The target is a two-component system response regulator from Nanchangia anserum, possibly just one domain of it. Its site is a mostly helical surface where hydrophobic side chains lie beside charged and polar ones.

Target sequence: MTQGDDVADTDYLDLLVYSEDSALREAVISAVGSRPGKGLPRARWTEAATAAGAQDKIHHGNFAAIVLDAETTKVSGMVLAKTLEQEEDTVPPVIMLVARPQDEWLARFSGAMTCVALPIDPRELQEAVAGAVA

The starting design, a 91-residue minibinder: HRRRRRESLSEEELEELEELFKMIIDFVEEHREGFRFLRFLLEMYKGRLTKETYEKAKEIIEEAEASPDPDEGAQEQMKKVFELVFEQLKQ

In silico complex, binder last:
């Protein structure tokens, strides 16, 4: 059974996920599913494994929201978010994945619109994405 | 043209960092939050620091976080790290 019908549908919700952990990126994509909420377009994901790659893709793209991993080991999503705020003319709504509620203030300082706790609750992440793009 | 940024921090950026640090010292209930901010600062501005300063600041944070007694010494270590980093950012 093929899943990707070749439909001429240009109405996608472009989303980016940044983490060095490919399992976490896959969990994010799976948790949000094909449509983040009622009346929203299908999600179309771009993955980034490095902060430089993420910034490059954000600079050249037009994402409706971005999901950043604050806990990744090389460059925290919080450092990336603040870098984007300082270096890019526009920054998509930022959803920050954090391990601890105590770090939400720093995530907001770095530019996050919304925080989602790790491990991912699919409903919480879906709601965060839907809220960011509304 | 992704990068057209200046090399130095603006006066406004420096003031923001200093005010945030004062808030952390005065109002944050857990020392871990303060050290998380200092790790953020260290990583955010790593390219503006000498390798020696970066490694020294990182070592202080790691030793403080590993301490079984997180009390009074934590604030002094946070101030020490902030001063090390902030002085280089001002240049």
């Amino acid at each position: 059974m093929t899943q990707g019908d070749d439909v001429a549908d240009t109405d996608y919700l472009d989303l980016l996920v940044y983490s060095e952990d490919s399992a976490l990126r896959e969990a994010v994509i799976s948790a949000v599913g094909s449509r983040p909420g009622k009346g929203l377009p299908r999600a179309r994901w771009t993955e980034a494994a490095t902060a430089a790659g993420a910034q490059d893709k954000i600079h050249h793209g037009n994402f409706a929201a971005i999901v950043l991993d604050a806990e990744t080991t090389k460059v925290s999503g919080m450092v990336l978010a603040k870098t984007l705020e300082q270096e890019e003319d526009t920054v998509p709504p930022v959803i920050m994945l954090v391990a601890r509620p105590q770090d939400e203030w720093l995530a907001r300082f770095s530019g996050a619109m919304t925080c989602v706790a790790l491990p991912i609750d699919p409903r919480e992440l879906q709601e965060a994405v839907a809220g960011a793009v509304a | 043209h992704r990068r057209r940024r200046r090399e130095s921090l603006s006066e406004e950026e420096l003031e923001e960092l200093e005010e945030l640090f004062k808030m952390i010292i005065d109002f944050v209930e857990e020392h871990r939050e303060g050290f998380r901010f200092l790790r953020f600062l260290l990583e955010m501005y790593k390219g503006r620091l000498t390798k020696e300063t970066y490694e020294k600041a990182k070592e202080i944070i790691e030793e403080a976080e590993a301490s079984p007694d997180p009390d009074e010494g934590a604030q002094e270590q946070m101030k020490k790290v902030f001063e090390l980093v902030f002085e280089q950012l001002k240049q």

Every structure and binding change here comes from computational prediction, not measurement.

At the start, binder L20, I24 and F37 lie against target W105, while E16, L20 and F40 meet target F109, and R36 pairs with target E71 and D103. Residues belong to the binder unless marked as the target's. Each step mutates the parent, the best design so far, and only an improvement replaces it.

The first step is R36Y, which, judged against the parent, is predicted to bind far more weakly. In helix 2, R36 forms its salt bridges and also hydrogen bonds to the backbone of target A70. With tyrosine, the binder cannot be placed reliably, plausibly because a neutral ring cannot replace that charged network.

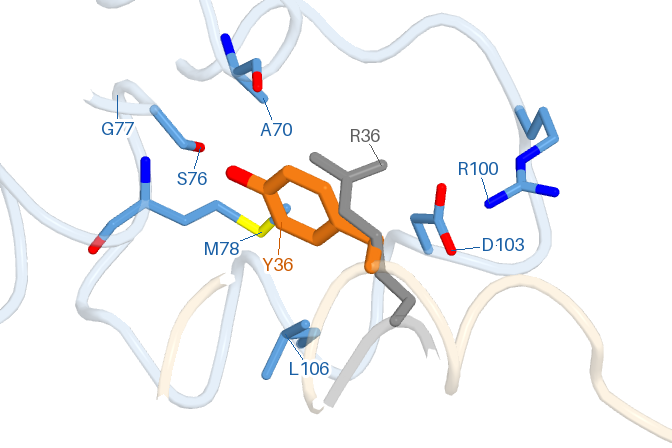
R36Y overlaid on the parent's pose, with the old side chain gray, the new one orange, and target residues including A70, R100 and D103 blue. Dashes in these pictures mark polar contacts in a single prediction; some don't hold up in repeat predictions, and the text doesn't count them.

Following D71E/F82Y, the binder is expected to hold the target about as tightly as the parent. Neither loop position 71 nor position 82 in helix 4 keeps a steady contact before or after, which may explain the tolerance even though the pose shifts.

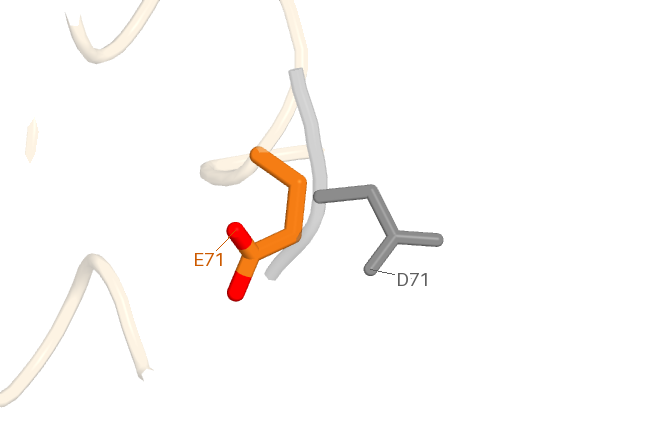
D71E, with no target residue near enough to draw.

Carrying E13D/E33K, the modelled complex appears far less stable. E13 in helix 1 only grazes target Q86, while E33 in helix 2 rests on target Q102. The variant has no dependable pose. The charge reversal is the more drastic change, but its effect is not isolated.

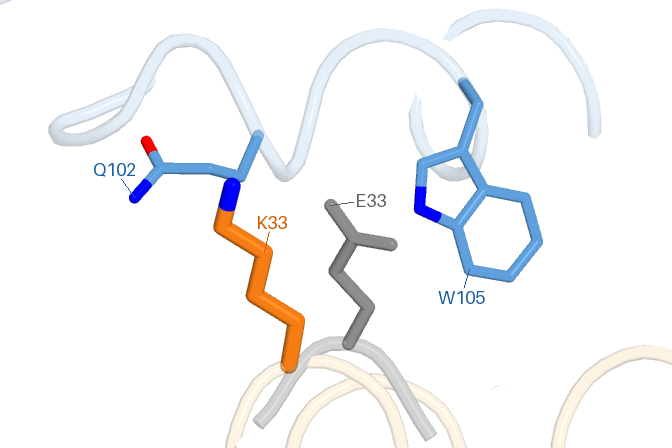
E33K overlaid on the parent's pose, beside target Q102 and W105.

Judged against the parent, E43Y confers greatly diminished predicted binding. E43 in helix 2 just brushes target V79, and the tyrosine variant's placement is uncertain. So light a contact does not explain so large a loss.

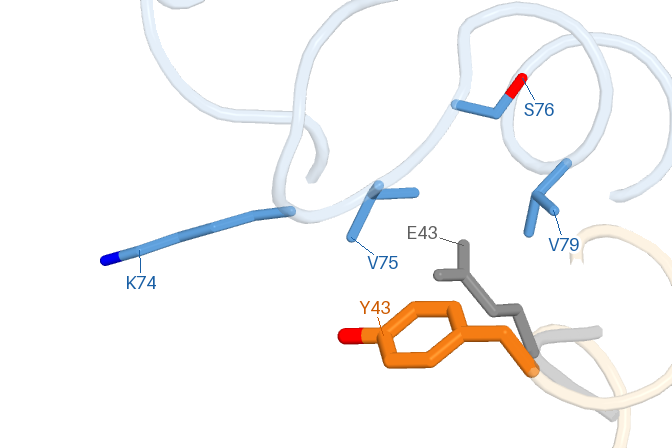
E43Y overlaid on the parent's pose, near target K74, V75, S76 and V79.

Following F40H, the binder is predicted to bind far less tightly. F40 in helix 2 nestles among target M78, V79, K82, L106 and F109. Histidine yields no trustworthy pose, and its polar ring is probably a poor match for these largely greasy surroundings.

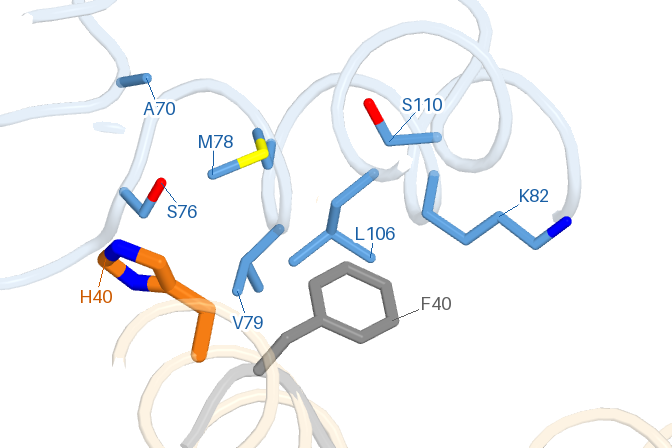
F40H overlaid on the parent's pose, among target M78, V79, K82 and L106.

With R32Y/R36Q, the computed complex looks much less stable and has no well-defined arrangement. Replacing R32 in helix 2 removes a positive charge close to target R100, but glutamine cannot keep the salt bridges of R36. Any relief from repulsion seems to be outweighed.

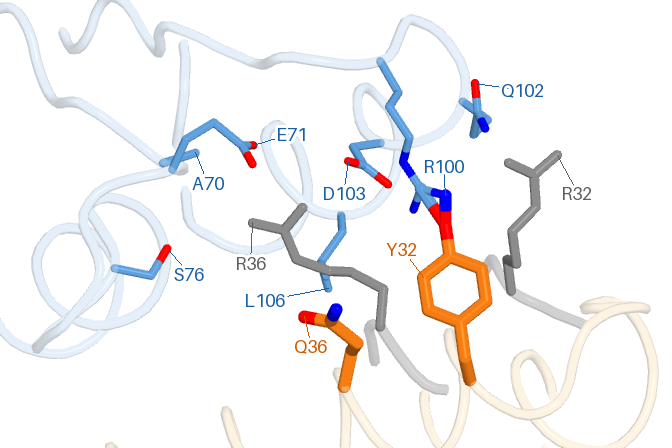
R32Y and R36Q, with target E71, R100, Q102 and D103.

R32V/R36E confers much weaker predicted binding than the parent, again without a reliable pose. In the parent's arrangement, glutamate would face the acidic target E71 and D103. Repulsion there is a likely cause, though R32V may contribute.

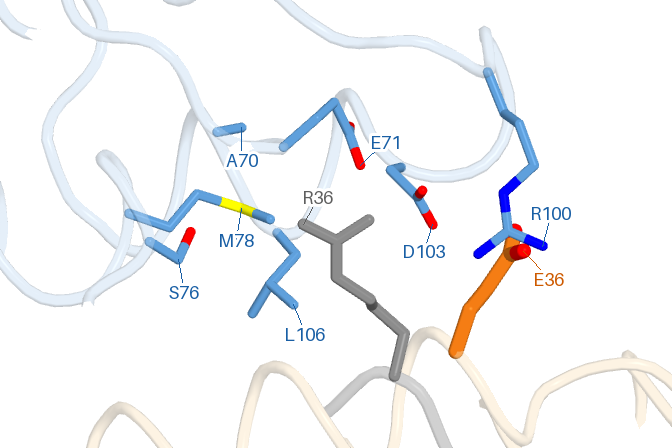
R36E overlaid on the parent's pose, near target E71, R100 and D103.

Following E43V, the binder is expected to bind less tightly, though the loss is smaller than with tyrosine. Its placement is uncertain. Both replacements remove a negative charge, which may matter more than the faint contact with target V79 suggests.

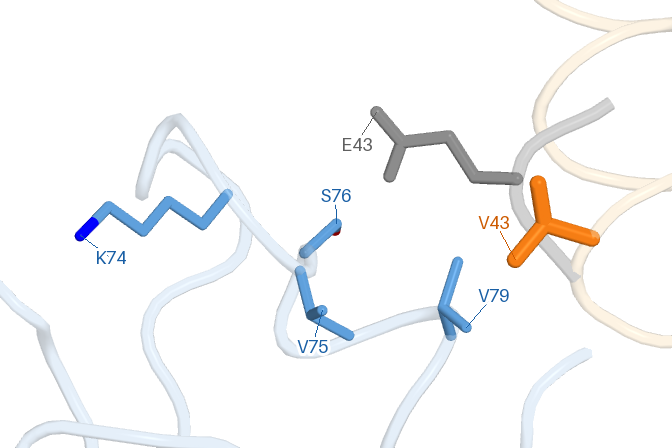
E43V, with target K74, V75, S76 and V79.

Carrying L20V, the modelled complex appears far more stable, and this variant becomes the parent. Valine in helix 1 keeps leucine's contacts with target W105 and F109, but the pose shifts. M23 now reaches target W105, R32 is no longer close to target R100, and R36 loses its backbone hydrogen bond to target A70. The shorter side chain may let the helices settle better around the aromatic rings.

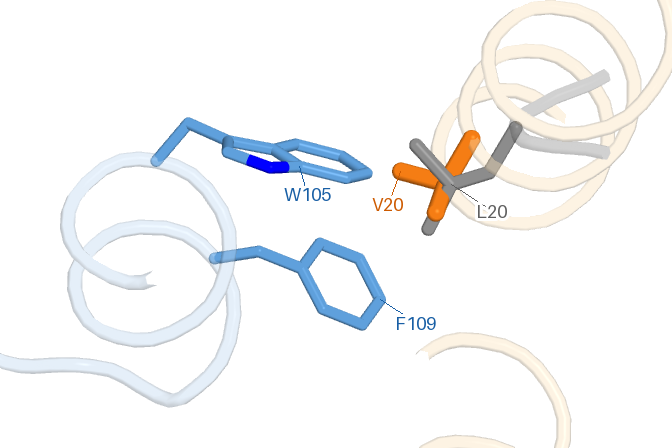
L20V against target W105 and F109.

Judged against this new parent, R4E/R36K confers diminished predicted binding. In the N-terminal loop, position 4 loses its salt bridge to target D89. Lysine at 36 still pairs with target D103 and adds target E71, so keeping that charge does not rescue the pair. Either mutation could be responsible.

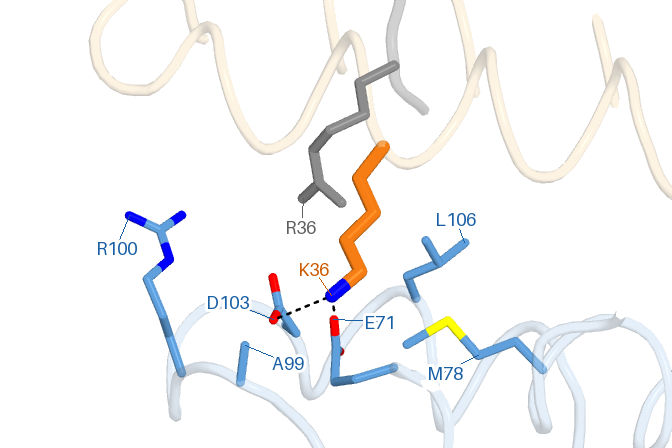
R36K, with target E71, R100, D103 and L106.

Following V20M/E33K/E43D, predicted binding is far weaker and the pose becomes unreliable. The mutations lengthen the side chain against target W105 and F109, reverse a charge that now pairs with target R100, and shorten the residue resting on target V79. Each is a plausible cost.

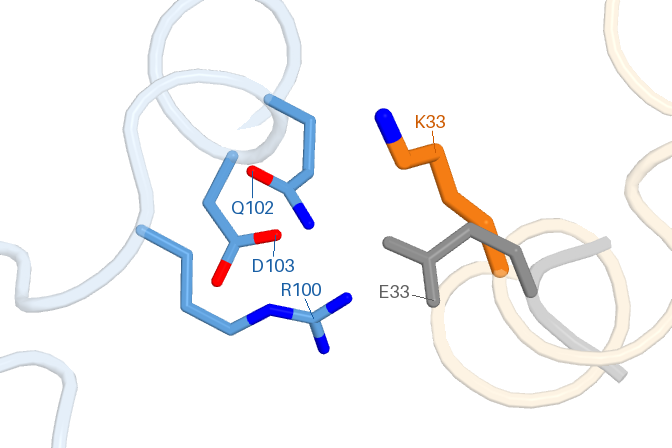
E33K overlaid on the parent's pose, near target R100, Q102 and D103.

Carrying R2K/R3Y/F40H, the computed complex appears much less stable. The pose shifts and both loop positions disengage, including R3, which in the parent touches target Q55 and pairs with target E88. H40 still meets target M78 and L106, but no longer target S76. The result fits the earlier F40H step, although the lost salt bridge could also matter.

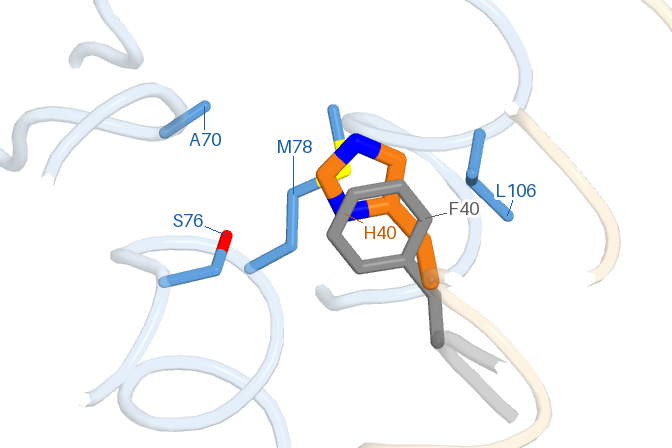
F40H, with target A70, S76, M78 and L106.

Relative to the parent, H1S/F40I confers improved predicted binding, and both mutations are carried forward. Position 1 only skims target H59 with either residue. Like histidine, I40 keeps target M78 and L106 and gives up target S76, but it is fully nonpolar. That suggests hydrophobic character matters more here than a ring, though a contribution from H1S cannot be excluded.

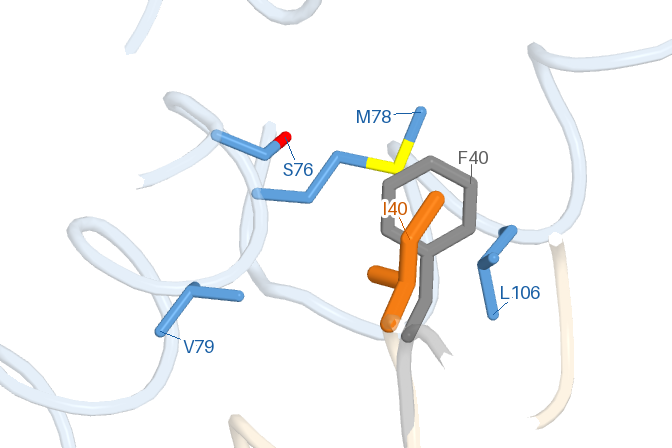
F40I, with target S76, M78, V79 and L106.

Following R36M/M44D, the binder is expected to bind far less tightly, and it adopts a different pose. Position 36 trades its salt bridge with target D103 for contact with target V79. M44 in helix 2 sits among target M78, V79, K82, L106, F109 and S110, whereas aspartate hardly reaches target F109. Burying a charge there would probably be costly, on top of the lost ion pair.

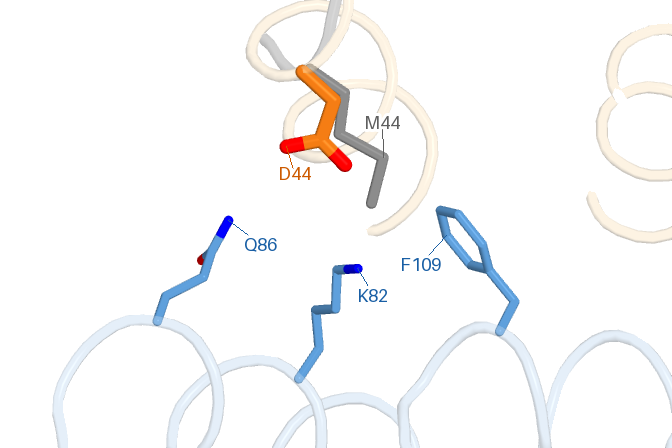
M44D with the parent overlaid on the new pose, near target K82, Q86 and F109.

Carrying M23R/D26Y/F37Q, the modelled complex appears more stable, and all three pass into the parent. In helix 1, R23 keeps methionine's contact with target W105, while position 26 stays off the interface. Q37 in helix 2 still lies against target W105 and L106, and adds hydrogen bonds to target D103 and the backbone of target Q102. These bonds may explain the gain, which comes even as E33 loses its salt bridge to target R100, but F37Q is not tested alone.

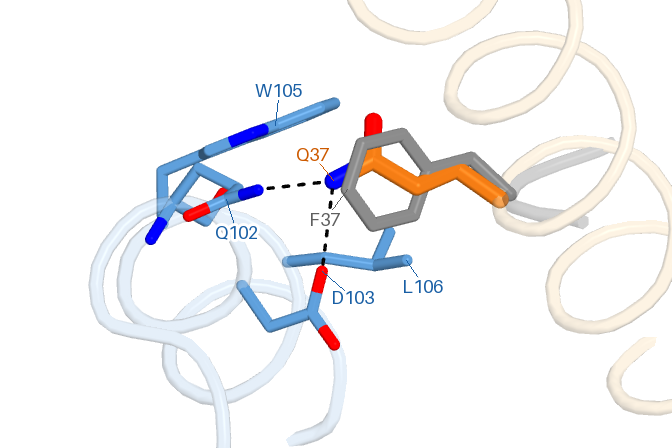
F37Q, with target Q102, D103, W105 and L106.

Judged against the parent, E16Y/Q37I confers sharply diminished predicted binding. Position 16 in helix 1 touches target F109 either way. Isoleucine preserves the packing at 37 but cannot make glutamine's hydrogen bonds, and I24 loses contact with target W105. This supports a role for those bonds, though the bulkier Y16 may share the blame.

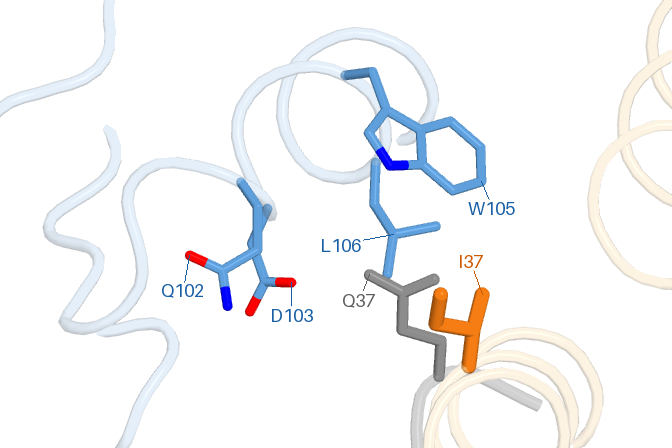
Q37I, with target Q102, D103, W105 and L106.

Following R4K, the binder is predicted to bind about as tightly as the parent, so R4 stays. Lysine gives up contact with target Q86 and a backbone hydrogen bond to target E87, while R2 gains a salt bridge to target E88. The loop may simply exchange one attachment for another.

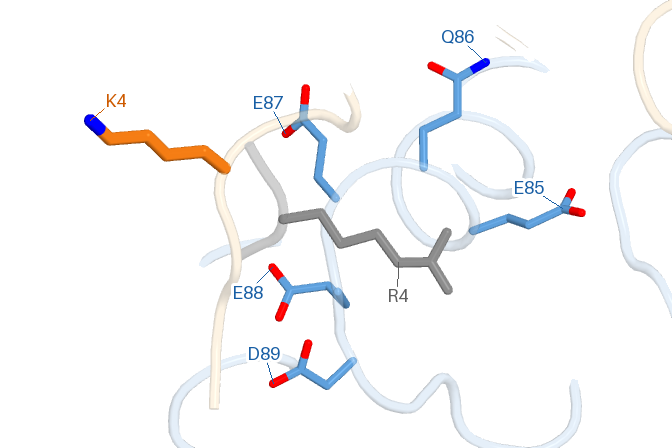
R4K, with target Q86, E87, E88 and D89.

The best design overall carries H1S/L20V/M23R/D26Y/F37Q/F40I. Its interface is modelled with confidence, and it is predicted to bind far better than the starting design.

Final sequence: SRRRRRESLSEEELEELEEVFKRIIYFVEEHREGFRQLRILLEMYKGRLTKETYEKAKEIIEEAEASPDPDEGAQEQMKKVFELVFEQLKQ

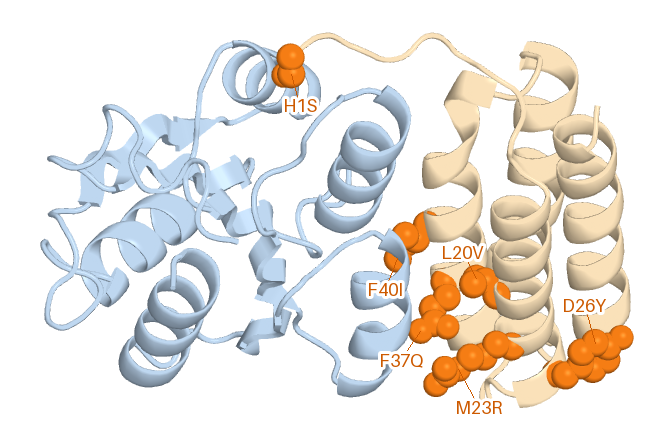
The whole final complex, with the target pale blue, the binder pale orange, and side chains that differ from the start as orange spheres.

The predictions favor a binder that covers the target's hydrophobic patch with two helices. On helix 1, they prefer a compact valine at 20 against target W105 and F109, the only gain traced to a single mutation, with E16, R23 and I24 packing nearby. On helix 2, they favor nonpolar side chains at 40 and 44, here isoleucine and methionine, against target M78 and L106.

Along the polar edge, they favor arginine at 36 to pair with target D103, and glutamine at 37, which can both pack and hydrogen bond. The best designs also keep glutamate at 33 and 43, and a basic N-terminal loop beside target E87, E88 and D89. The changes to avoid are histidine at 40, loss of the positive charge at 36, and tyrosine or valine at 43. Lysine at 33, aspartate at 44 and isoleucine at 37 also look unfavorable, though each appears only alongside other mutations.